# Designing a minibinder for an FDX-ACB domain

How can a binder cover exposed hydrophobic side chains while satisfying the charged and polar groups around them? That is the problem at this site on the FDX-ACB domain of the phenylalanine–tRNA ligase beta subunit from *Prochlorococcus marinus*. All structures and outcomes here are computed, with nothing measured in a lab.

Target sequence: PTVPYMERDIALIHSKKYSSLEIMGLIKKTGRPLLEKVELIDRYEGSSMPEDEISQAFRIRYRDAKKTLVEKDINPIHEKIRNALKEKIKAELR

Starting 91-residue binder: MSEVEKILTEILKKAVAIRDEYPDTREGVDELAEKIRQMVKDAGLEEAFKNHDDDVAYVLAVDIIGRKDEISDDELVEEERKALVKILFGQ

Predicted starting complex, target first:
Amino acid sequence: PTVPYMERDIALIHSKKYSSLEIMGLIKKTGRPLLEKVELIDRYEGSSMPEDEISQAFRIRYRDAKKTLVEKDINPIHEKIRNALKEKIKAELR
Amino acid sequence: MSEVEKILTEILKKAVAIRDEYPDTREGVDELAEKIRQMVKDAGLEEAFKNHDDDVAYVLAVDIIGRKDEISDDELVEEERKALVKILFGQ
């Protein structure tokens, strides 16, 4: 598509018991219809964190085929995604 | 279990079976992801994956290598299959 997209990153800390694919799936499902793409861009685990936890960052691309999106279009869906991660993955968001 | 789900299970089982050939590094994960992409293509499922972006194979490889010591092989395959079905074919 020729319409510009917007990108937002979510950084989260979560239990290793949740798979990255499960988290990606939750983001993709919750971000419909504006979510076009989600990408795992960073993973970190180390001594500064509890041993059963991991830090990850996902990059989310939002686009509407017929409209150039602005912040107010994205904010409700982006907050919905953040809330879903807190509720279902028990994630600590940064 | 549907025929597609059986195929996905077999792909996941094979990926788990060969994962020790790939180190837990960006390069190792990328190499396993490419093997997964080839298995998907060989099984005739390439179009399903193309419609959801190629990051799915990468994230599968991340889980398969990275969660080796956190979960049994059978549980990993089952969890990834369920998540994968939701991504590829879910509502």

On binder helix 4, V59 lies against target S20, L21, M24 and L40, while D63 and R67 form hydrogen bonds nearby. From binder helix 5, E80, A83 and I87 gather around target L21.

## Helix 4 and the preceding loop

What does D55R/R67W do to the starting design? It is expected to reduce affinity sharply. Binder D55 only grazes the target around K37, whereas R67 hydrogen-bonds to the backbone of target K16 and K17. Tryptophan may be unable to reproduce those bonds, but the new complex is too uncertain to tell.

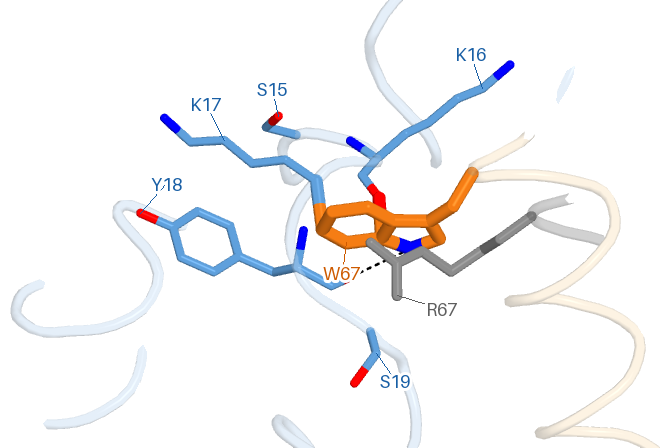
R67W near target K16, K17 and S19, with the old side chain gray, the new one orange and target residues blue. The close-ups each come from a single predicted structure, whose polar contacts are dashed; the text counts only contacts that most of the models share.

How does Y58W/R67S fare? It comes out far behind in the prediction, with no reliable placement. Binder Y58 starts with only a glancing contact to target L40. Serine is probably too short for R67's backbone bonds, though either mutation could be responsible.

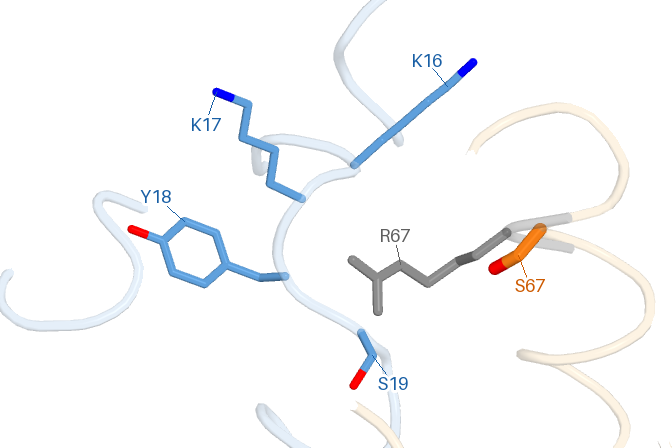
R67S beside target K16, K17, Y18 and S19.

What follows from D63W/E70V? Predicted affinity falls steeply. Binder D63 originally hydrogen-bonds to target S20 and the backbone of S20 and L21, while E70 rests against target K16. Aspartate suits the exposed NH groups at the start of a helix, and tryptophan cannot accept their bonds. That explanation is an inference, since no dependable pose emerges.

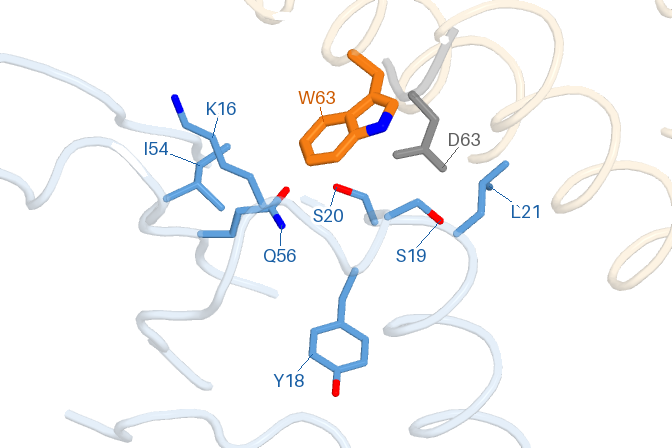
D63W near target S19, S20 and L21.

Does R37A/D55Q change the prediction? It comes out about level. Binder position 37 makes no lasting target contact either way. Q55 now meets target E39 and hydrogen-bonds to the L40 backbone, yet the pair brings no net gain and is not kept.

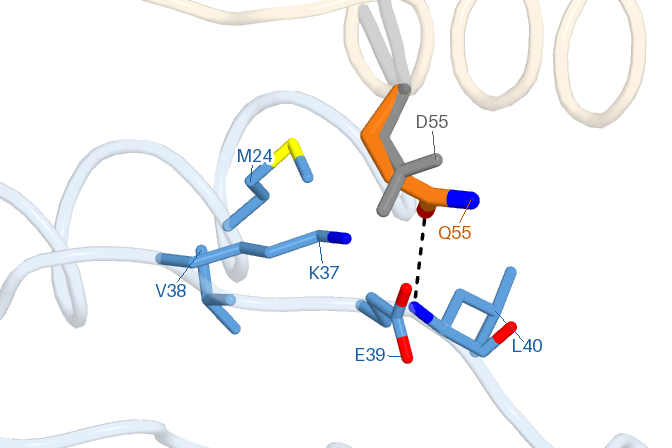
D55Q among target M24, K37, V38, E39 and L40.

What about N51D/H52G in the binder's loop? Expected affinity is essentially unchanged. Position 51 stays off the target, and position 52 trades a faint touch on target K28 for one on E36. Binder D24 gains a salt bridge to target R43, but the start remains the best design so far.

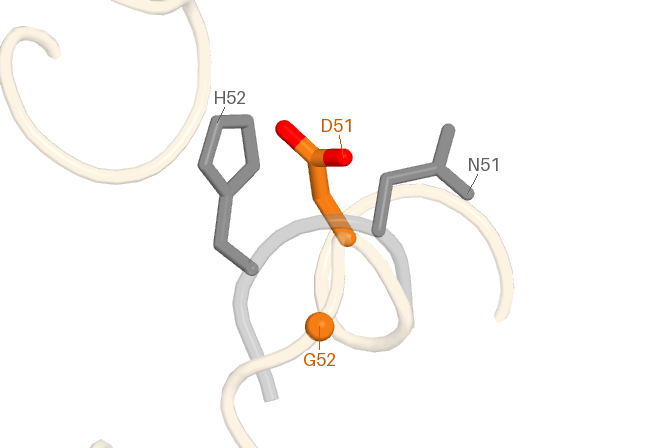
N51D/H52G, with no target residue close enough to draw.

## The surface around target L21 and L40

Where does V62L/D69N land? It comes out behind in the prediction. Binder V62 touches target L40 and R43, while leucine retains only R43, perhaps because its longer shape fits differently. Binder position 69 has no steady contact before or after.

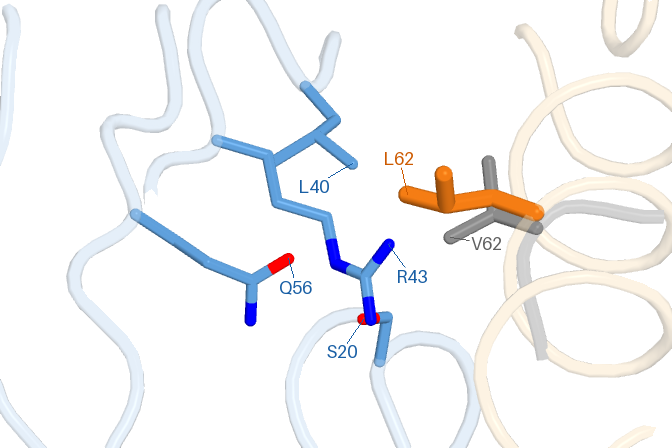
V62L near target S20, L40, R43 and Q56.

What is the effect of D63A/I87L? The pair is expected to reduce affinity greatly. Alanine loses all of D63's hydrogen bonds, and binder L87 keeps target K28 but leaves L21 and G25. Binder R67 and E80 also lose contacts, suggesting that both helices sit less snugly.

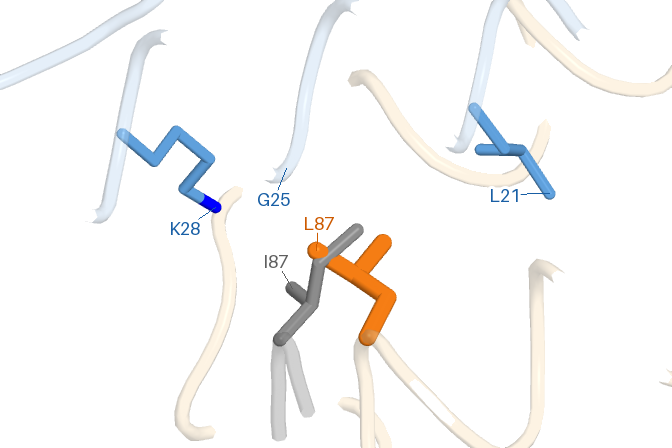
I87L facing target L21, G25 and K28.

How does H52Y/E80Y compare? This design trails in the prediction. Binder Y52 gains contact and a backbone hydrogen bond with target K28. Y80 touches target S19 and L21 but lacks glutamate's hydrogen bond to S19. Binder L60 and A83 also come off target L21, so the losses may outweigh the gains.

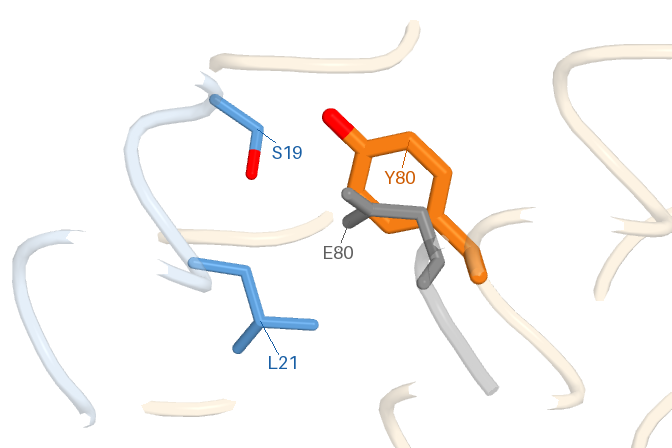
E80Y beside target S19 and L21.

What happens with V59E/V62F? A large drop in affinity is predicted. Binder E59 forms a salt bridge with target R43 but gives up S20, M24 and L40, while F62 leaves target L40 and lies against R43, E45 and I54. A carboxylate is probably a poor cover for this hydrophobic patch, although the bulky ring may share the blame.

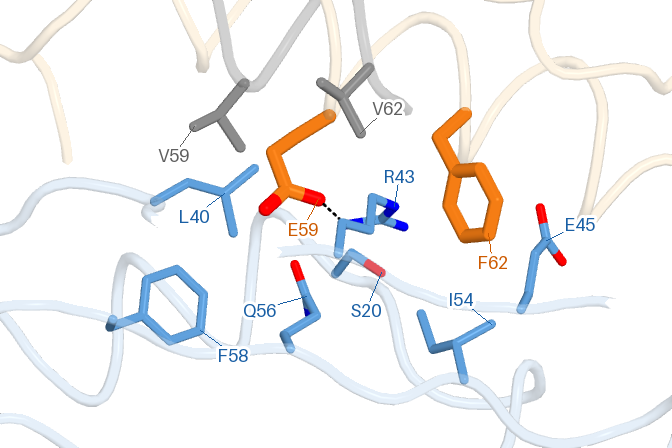
V59E/V62F near target L40, R43, E45 and I54.

And V62Q/E79K? The prediction is roughly a tie, so the start stays in place. Binder Q62 keeps only target R43, while K79 hydrogen-bonds to the target K17 backbone and forms a salt bridge with E22. Binder R67 loses its own bond to K17, and gains and losses may cancel.

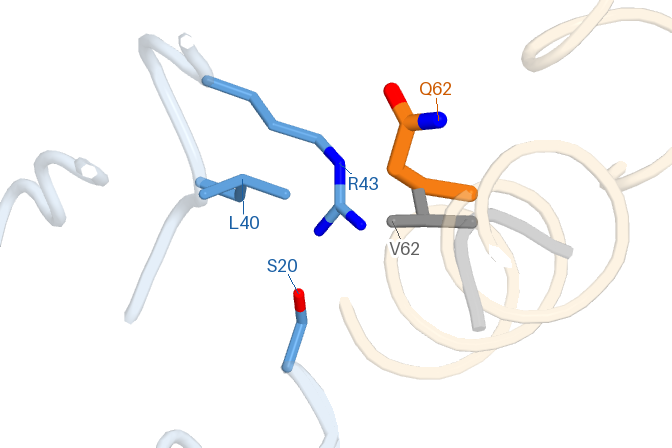
V62Q beside target S20, L40 and R43.

## The target's strand and the start of its helix

What does H52Q/D55Q do? It is expected to enhance affinity and becomes the best design so far. Both positions previously only brushed the target. Now binder Q52 hydrogen-bonds to target K28, and Q55 meets target E39 and bonds to the L40 backbone. A neutral amide plausibly suits the neighborhood of E39 better than another acid. The earlier tie involving D55Q hints that Q52 matters, but neither mutation is tested alone.

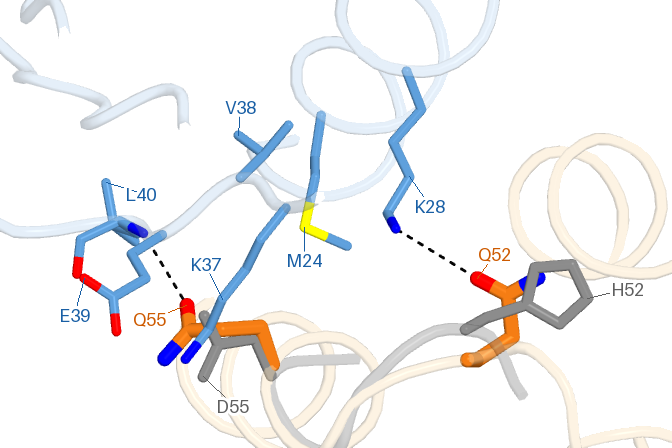
H52Q/D55Q near target K28, E39 and L40.

With both glutamines carried forward, how does D53S/Q55T fare? It falls behind in the prediction. Binder S53 loses aspartate's contact with target K37, and T55 touches target M24 in place of E39 and the L40 backbone. Threonine seems too short to make glutamine's hydrogen bond.

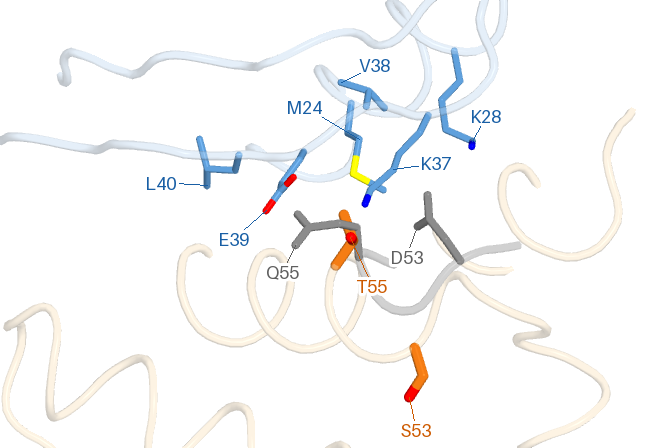
D53S/Q55T near target M24, K37, E39 and L40.

What comes of D63S/Q91S? Predicted affinity is reduced. Binder S63 merely skims target S19 and S20, without aspartate's hydrogen bonds. The binder's last residue, formerly grazing target K29, gains a backbone hydrogen bond to R32, which apparently does not compensate.

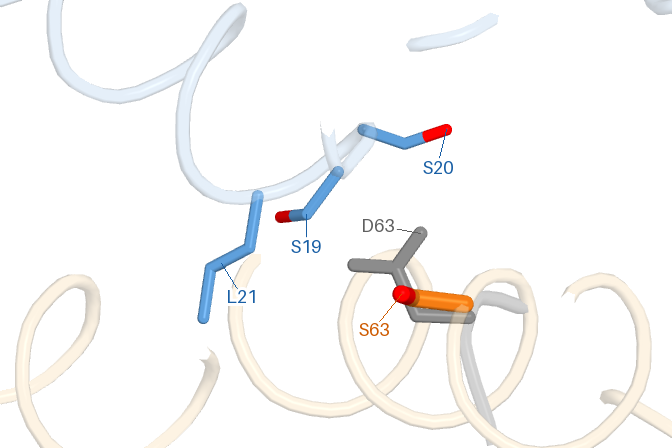
D63S beside target S19, S20 and L21.

## Helices 4 and 5 across the site

How does G66T/E79Q turn out? It comes out ahead in the prediction, and both mutations join the best design so far. Where glycine hardly reaches target R43, binder T66 rests against it and forms a hydrogen bond. Binder Q79 replaces a faint contact with hydrogen bonds to target E22 and the K17 backbone. Filling a gap and removing a negative charge near E22 may both help, though their shares cannot be separated.

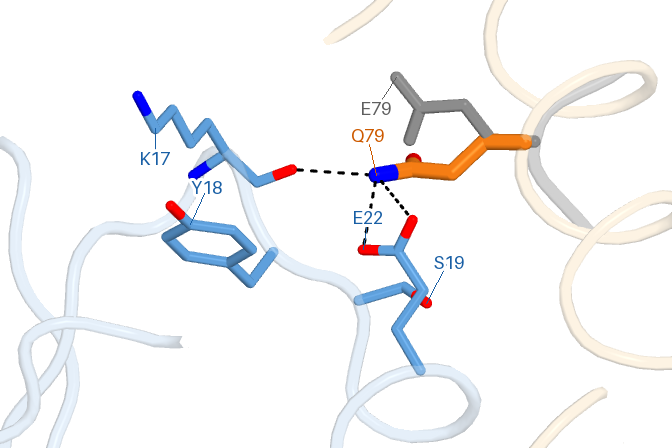
E79Q near target K17, Y18, S19 and E22.

What does Y58K/V62A do to that design? It is expected to reduce affinity substantially. Binder K58 loses tyrosine's light touch on target L40, and A62 leaves L40 and scarcely reaches R43. Alanine is probably too small to cover this surface.

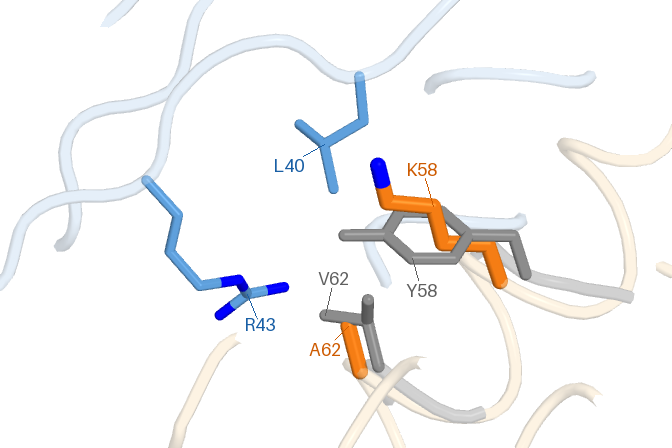
Y58K/V62A facing target L40 and R43.

Where does V56I/D63L stand? The prediction puts it far behind. Binder I56 gives up valine's contact with target M24, and L63 touches target S20 without any hydrogen bond. Binder V62 also disengages, and R67 moves close to the like charge of target R43, suggesting that helix 4 shifts.

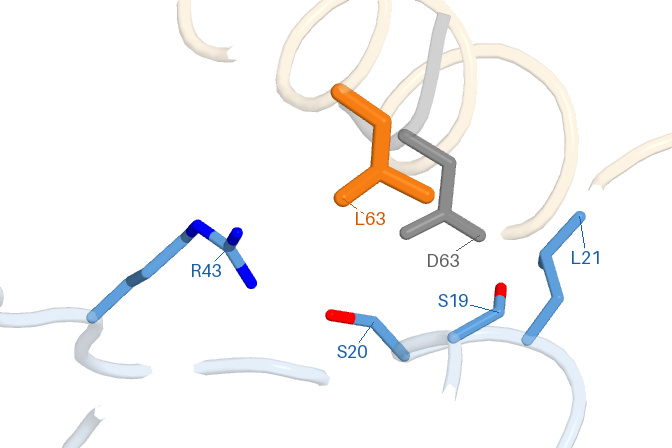
D63L near target S19, S20, L21 and R43.

What results from E80N/L84F? Expected affinity drops markedly. Binder N80 loses glutamate's hydrogen bond to target S19, and both mutated positions retain only a trace of their contact with L21. Binder D63 also loses its bond to the target L21 backbone. Asparagine may be too short, or phenylalanine too bulky.

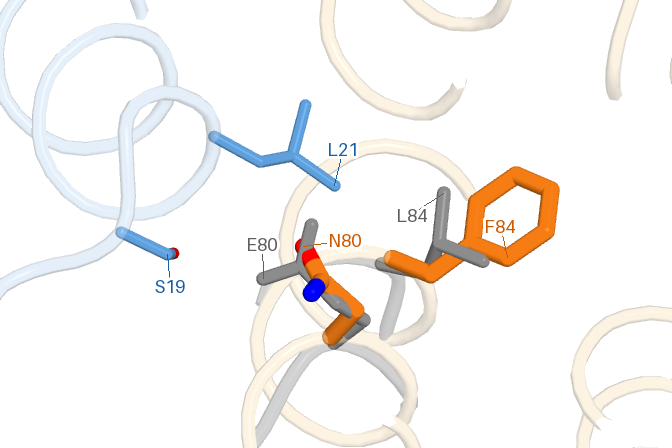
E80N/L84F beside target S19 and L21.

## The whole interface

The best design overall carries H52Q/D55Q/G66T/E79Q. It comes out ahead of the start in the prediction, with a confidently modelled interface.

Final sequence: MSEVEKILTEILKKAVAIRDEYPDTREGVDELAEKIRQMVKDAGLEEAFKNQDDQVAYVLAVDIITRKDEISDDELVEQERKALVKILFGQ

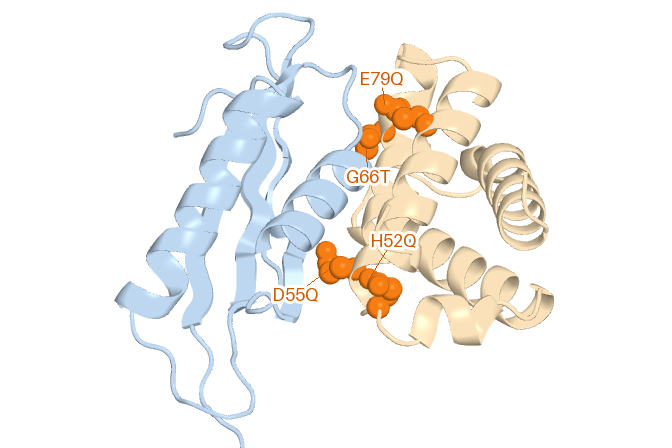
The final complex, with the target pale blue, the binder pale orange and side chains that differ from the start as orange spheres.

The predictions favor a center of modestly sized hydrophobic side chains. Binder V56, V59 and V62 cover the patch formed by target L21, M24 and L40, while binder A83, L84 and I87 close around L21. They also favor aspartate at binder position 63 to cap the target helix. Every replacement there falls behind, though always alongside another mutation. Binder R67 and E80 add hydrogen bonds to the adjoining target loop.

At the rim, the predictions favor neutral hydrogen-bonding groups, gained in pairs: binder Q52 with Q55, and T66 with Q79. Of these, Q55, T66 and Q79 hold steady contacts in the final complex. The predictions argue against designs that put a charge at binder position 59, shrink V62 or swap it for a larger hydrophobic residue, or replace D63, R67 or E80 with side chains unlikely to keep their hydrogen bonds.